Target, a bacterial integron gene cassette protein: MSEYKFTQYFENDVLLKRPYLKKEWCIRVIQNPLKCEPQENNRFRFWGIIPEFDNKILRVITLENKTTIHNAFPDRRFKL

Starting minibinder: SAFAKYLYNKLLYLLEQDRPDEFDVFKLMNSLGVEVEDDEEEEEQEDQEQQQLEQLDENSPAYREIRKRRTLRVIEKFYKKLAQ

Every structure and binding outcome here is a computed prediction, not a measurement.

## Candidate 1: Q50G

Gln50, in the binder's third helix, rests against target Tyr9. With Q50G in place, the binder is predicted to bind about as well as the starting design, which remains the incumbent. Glycine only grazes Tyr9 and His70. Binder Glu54 trades its links to target Arg43 and His70 for a hydrogen bond to the Tyr9 backbone, so rearranged contacts may offset the loss.

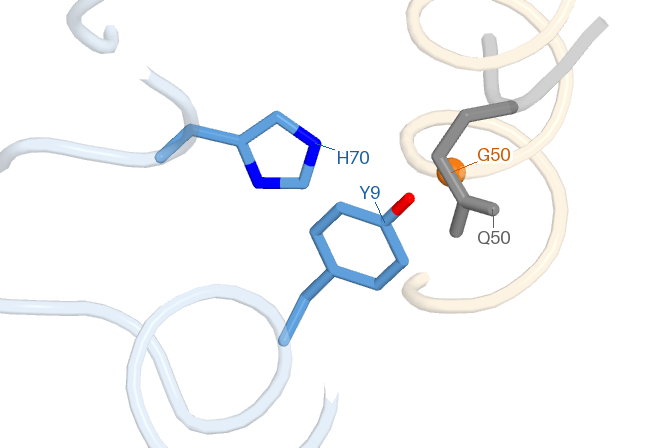
Q50G near target Tyr9 and His70, with the old side chain gray, the new one orange and target residues blue. In every panel, a dashed line is a polar contact in that particular model; the text follows the consensus of the predictions, so the two can differ.

## Candidate 2: E43Q

Binder Glu43, also in helix 3, lies against target Phe73. With E43Q, the modelled binder appears to hold the target about as tightly, and the incumbent stays. Glutamine keeps the Phe73 contact and adds one with target Arg18, suggesting that this position does not need a charge.

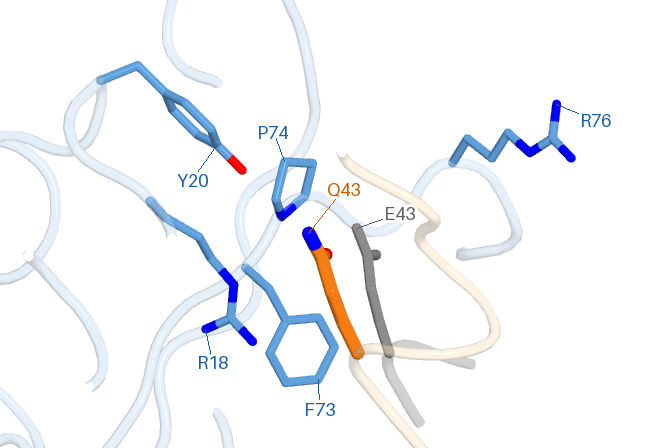
E43Q with target Arg18, Tyr20, Phe73, Pro74 and Arg76.

## Candidate 3: E54D

Binder Glu54, late in helix 3, forms a salt bridge with target Arg43 and a hydrogen bond to His70. With E54D, the binder is predicted to underperform the incumbent, and the mutation is dropped. No reliable pose emerges, so new contacts cannot be read. Aspartate keeps the charge but is one carbon shorter, so reach probably matters.

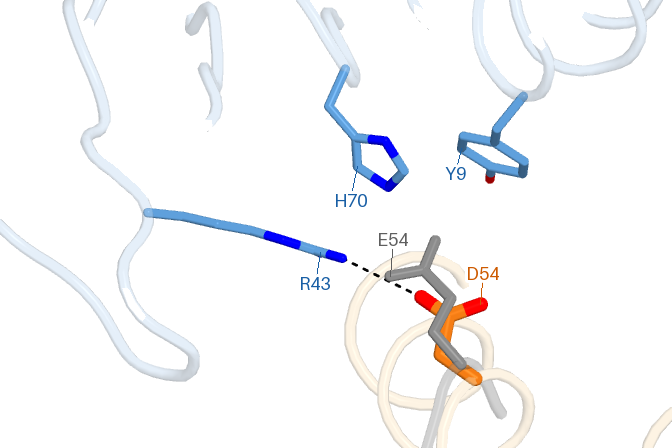
E54D with target Tyr9, Arg43 and His70.

## Candidate 4: F23R

Phe23, in the binder's second helix, sits against target Asp13 and Leu16. Predicted affinity improves with F23R, and this candidate becomes the incumbent. Arginine preserves that packing and adds a salt bridge to Asp13. Its hydrocarbon stem likely stands in for the ring while its charged tip complements the acid.

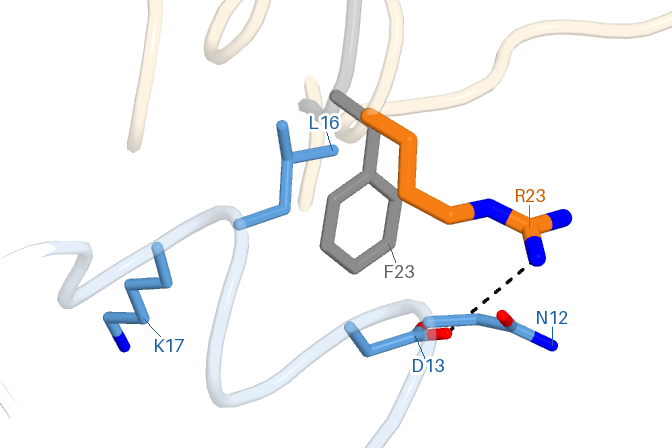
F23R with target Asn12, Asp13, Leu16 and Lys17.

## Candidate 5: F26E+D38E

Binder Phe26, in helix 2, touches target Leu16 and Lys17. Binder Asp38, in a loop, pairs with target Arg18 and hydrogen-bonds to Tyr20 and, through its backbone, to Arg76. With F26E+D38E, the binder is expected to bind better, and both mutations carry forward.

Glu26 touches only Lys17. Glu38 retains the aspartate's interactions and also packs against Arg18 and Pro74. A longer acid may fit this basic patch better, though neither mutation is tried alone. The gain comes despite binder Glu54 losing its salt bridge in this model.

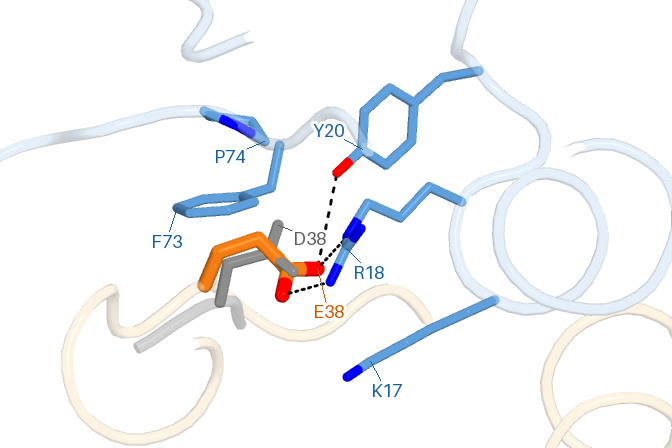
D38E with target Lys17, Arg18, Tyr20, Phe73 and Pro74.

## Candidate 6: E26Y+E43L

Binder Glu26 leans on target Lys17. In the incumbent, binder Glu43 makes salt bridges with target Lys17 and Arg18, hydrogen-bonds to Asn71 and touches Phe73. With E26Y+E43L, the modelled binder appears to grip more tightly and takes over as incumbent.

Tyr26 covers Leu16 as well as Lys17, while Leu43 keeps only the Phe73 contact. Nonpolar packing may outweigh the lost polar links, but the credit cannot be divided between the mutations.

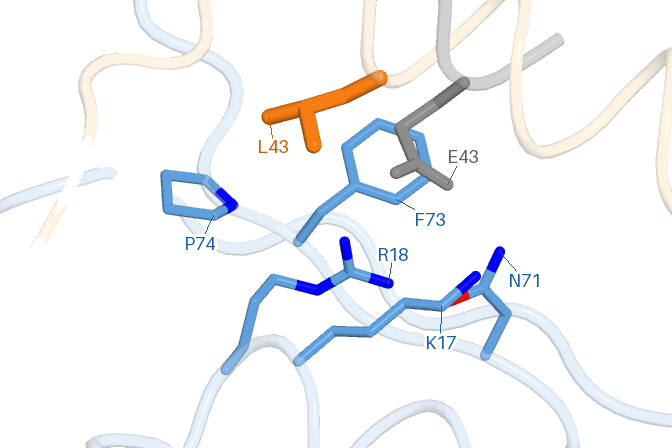
E43L with target Lys17, Arg18, Asn71, Phe73 and Pro74.

## Candidate 7: E44I+D47K+E54A

Along binder helix 3, Glu44 pairs with target Arg59, Asp47 hydrogen-bonds to Asn71, and Glu54 engages Arg43 and His70. With E44I+D47K+E54A, the binder is predicted to fall far below the incumbent, which stays.

Ile44 and Ala54 find no lasting partner, while Lys47 forms a salt bridge with target Glu40. That pairing probably cannot make up for stripping acids from a helix that faces target arginines.

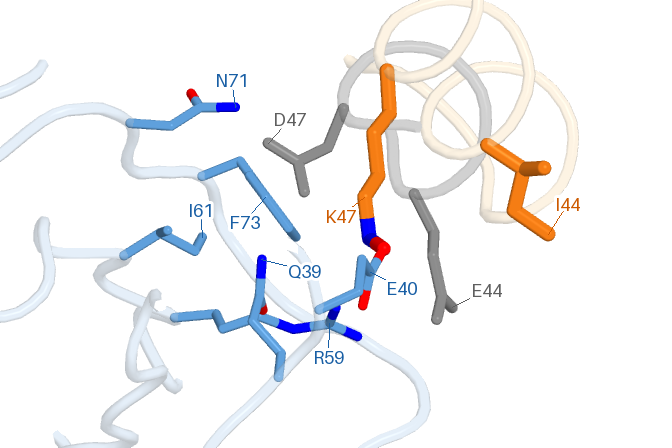
D47K and E44I with target Gln39, Glu40, Arg59, Ile61, Asn71 and Phe73.

## Candidate 8: P20T+E46D+D47L

Binder Pro20, in a loop, has no stable target contact. In helix 3, binder Glu46 pairs with target Lys17 and Arg18, and Asp47 hydrogen-bonds to Asn71. Computed affinity rises with P20T+E46D+D47L, making this the new incumbent.

Thr20 stays off the target, Asp46 preserves the salt bridges, and Leu47 joins binder Leu43 against target Phe73. Binder Gln51 also gains a hydrogen bond to target Glu40. Fuller cover of the aromatic ring is a plausible cause, although no candidate isolates it.

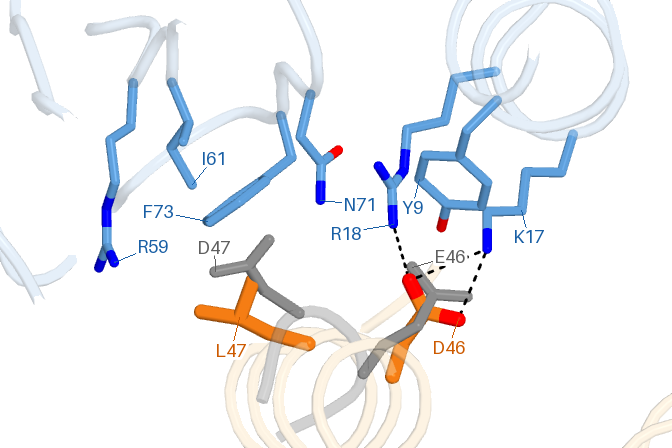
D47L and E46D with target Tyr9, Lys17, Arg18, Arg59, Ile61, Asn71 and Phe73.

## Candidate 9: L11N+E35I+D39S

Binder Leu11, in helix 1, makes no consistent target contact, while loop residues Glu35 and Asp39 just brush target Pro19 and Arg76, respectively. With L11N+E35I+D39S, predicted binding is about the same, and the incumbent stays. Ile35 settles against Pro19, Ser39 still skims Arg76, and Asn11 remains uninvolved. These positions seem peripheral.

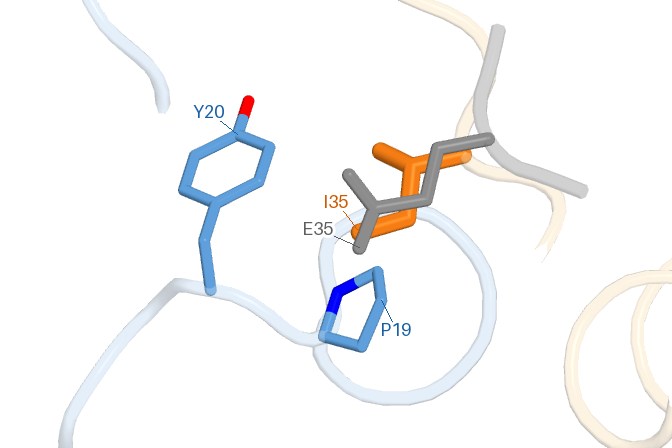
E35I with target Pro19 and Tyr20.

## Candidate 10: R23Q+E54K

Binder Arg23 pairs with target Asp13 and lies against Leu16, while binder Glu54 holds target Arg43 and His70. With R23Q+E54K, the modelled binder appears to bind far less tightly, and neither mutation is kept.

Gln23 still touches Leu16 but offers Asp13 a hydrogen bond in place of the salt bridge. Lys54 puts a positive charge beside Arg43, and binder Leu47 loses target Phe73. Repulsion and the weaker pairing may both contribute.

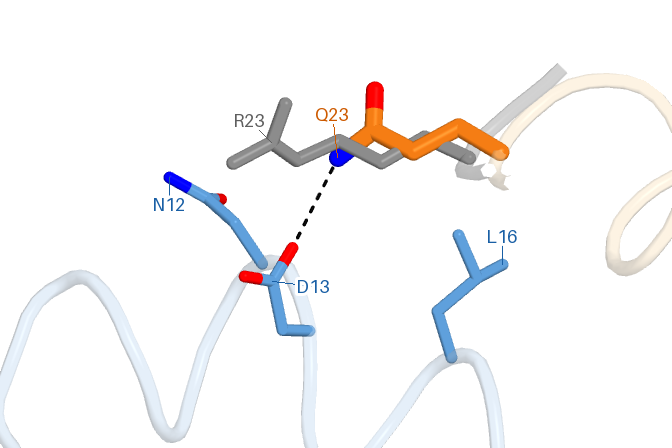
R23Q with target Asn12, Asp13 and Leu16.

## Candidate 11: V74A

Val74, in the binder's fourth helix, has no regular contact with the target. With V74A, the binder is predicted to roughly match the incumbent, which is retained. Alanine likewise touches nothing on the target, which probably explains the indifference. A new salt bridge from binder Glu22 to target Lys17 brings no evident benefit.

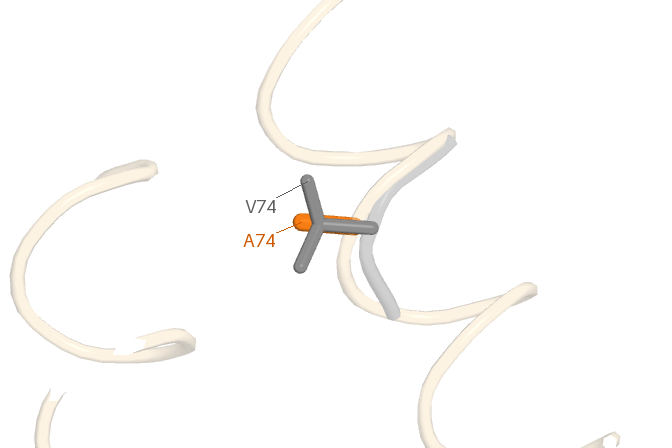
V74A, with no target residue near enough to be drawn.

## Candidate 12: E38A+E41R

Binder Glu38 pairs with target Arg18 and hydrogen-bonds to Arg76 through its backbone. Binder Glu41, early in helix 3, pairs with target Arg77. Predicted affinity drops with E38A+E41R, so the incumbent stands. Neither new residue holds a target contact. Alanine has no charge to offer, and arginine is poorly suited to approach another arginine, so the lost salt bridges are the likely cost.

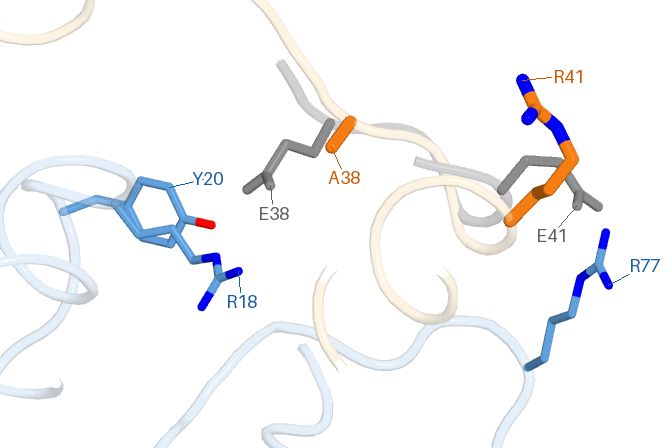
E38A and E41R with target Arg18, Tyr20 and Arg77.

## Candidate 13: D46W+E54Y

Binder Asp46 bridges to target Lys17 and Arg18, and binder Glu54 to target Arg43, with a hydrogen bond to His70. With D46W+E54Y, the binder is expected to bind far worse, and the pair is discarded. The pose is too uncertain to assign contacts. Bulky neutral rings presumably cannot replace acids at these basic sites.

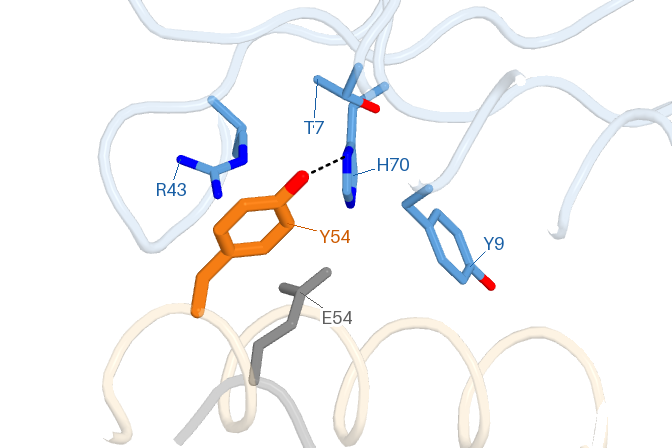
E54Y with target Thr7, Tyr9, Arg43 and His70.

## Candidate 14: Y26P+E35D

Binder Tyr26 rests on target Leu16 and Lys17, and binder Glu35 is at the fringe of target Pro19. With Y26P+E35D, the modelled binder appears to bind less tightly, leaving the incumbent in place.

Pro26 touches only Lys17, and Asp35 loses contact. The earlier Glu26 also lacks the Leu16 contact yet belongs to an improved design, so proline's tendency to disrupt helices may be the better explanation.

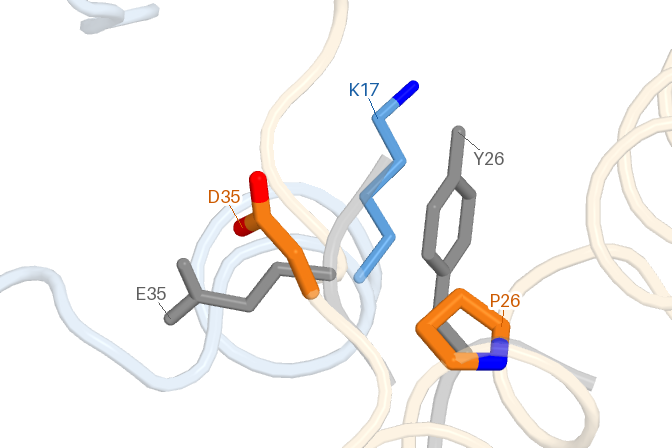
Y26P and E35D near target Lys17, with the old binder overlaid on the new pose.

## Candidate 15: N30H

Binder Asn30, in helix 2, hydrogen-bonds to the backbone of target Leu16. With N30H, the binder is predicted to perform on a par with the incumbent, which stays. Histidine makes the same bond, suggesting that either donor serves.

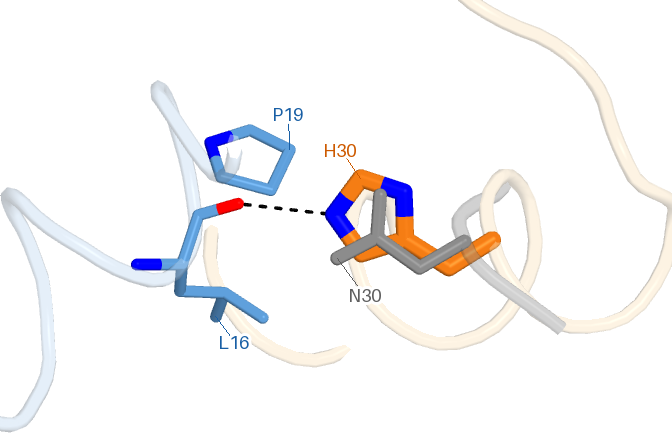
N30H with target Leu16 and Pro19.

## Candidate 16: E22D+E38R+R70K

Binder Glu22, in helix 2, grazes target Lys17, and binder Arg70, in helix 4, sits near that same positive charge. Binder Glu38 engages target Arg18 and Arg76. Computed affinity falls sharply with E22D+E38R+R70K, and the mutations are dropped.

Asp22 pairs with Lys17 but lies close to the like-charged target Asp13, and Lys70 remains near Lys17. Arg38 gives up the glutamate's interactions and only skims Lys17, while binder Asp46 loses its salt bridges. Reversing the charge at 38 plausibly unsettles this whole patch, though the other mutations may contribute.

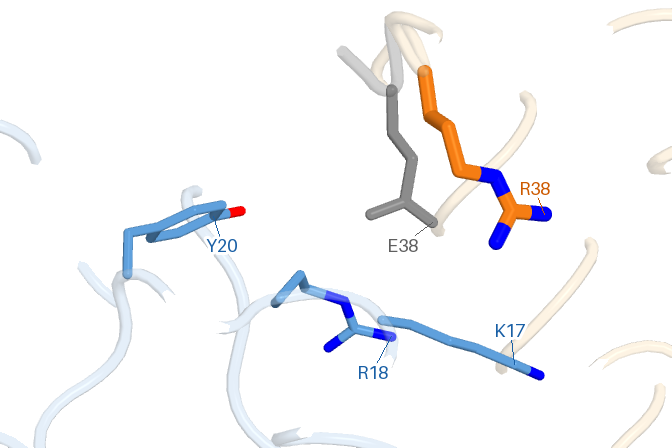
E38R with target Lys17, Arg18 and Tyr20.

## Final design

Candidate 8 is the best overall, with a confidently modelled interface and far better predicted binding than the start. It carries P20T+F23R+F26Y+D38E+E43L+E46D+D47L.

Final sequence: SAFAKYLYNKLLYLLEQDRTDERDVYKLMNSLGVEVEEDEEELEQDLQEQQQLEQLDENSPAYREIRKRRTLRVIEKFYKKLAQ

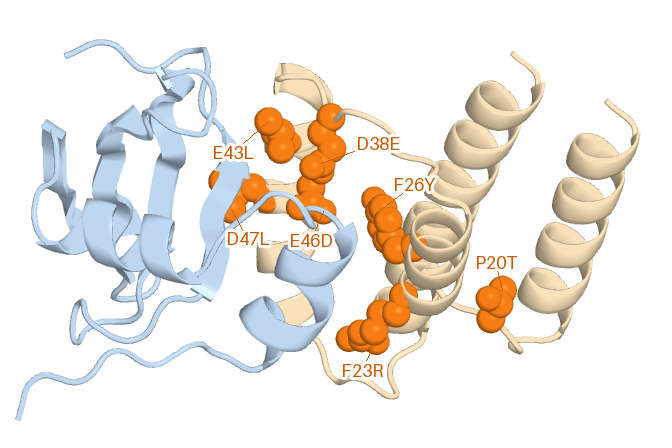
The final complex, with the target pale blue, the binder pale orange and side chains that differ from the start as orange spheres.

## What this target wants

The predictions favor acids facing the target's basic residues: binder Glu38 at Arg18, Glu40 at Arg76, Glu41 at Arg77, and Asp46 at Lys17 and Arg18. They also favor a full-length glutamate at binder position 54, beside target Arg43 and His70. Every candidate that replaces it fares worse, though only E54D isolates the position.

Elsewhere, the models favor arginine at binder position 23 against target Asp13 and Leu16. With less certainty, since these arrive in combinations, they favor leucines at 43 and 47 over target Phe73, and tyrosine at 26 across Leu16 and Lys17. Position 30 accepts either hydrogen-bond donor tried, and 11, 35, 39, 50 and 74 seem tolerant.

The predictions argue against shortening the acid at 54, removing or reversing the negative charges at 38, 41, 46 and 54, and placing proline in helix 2.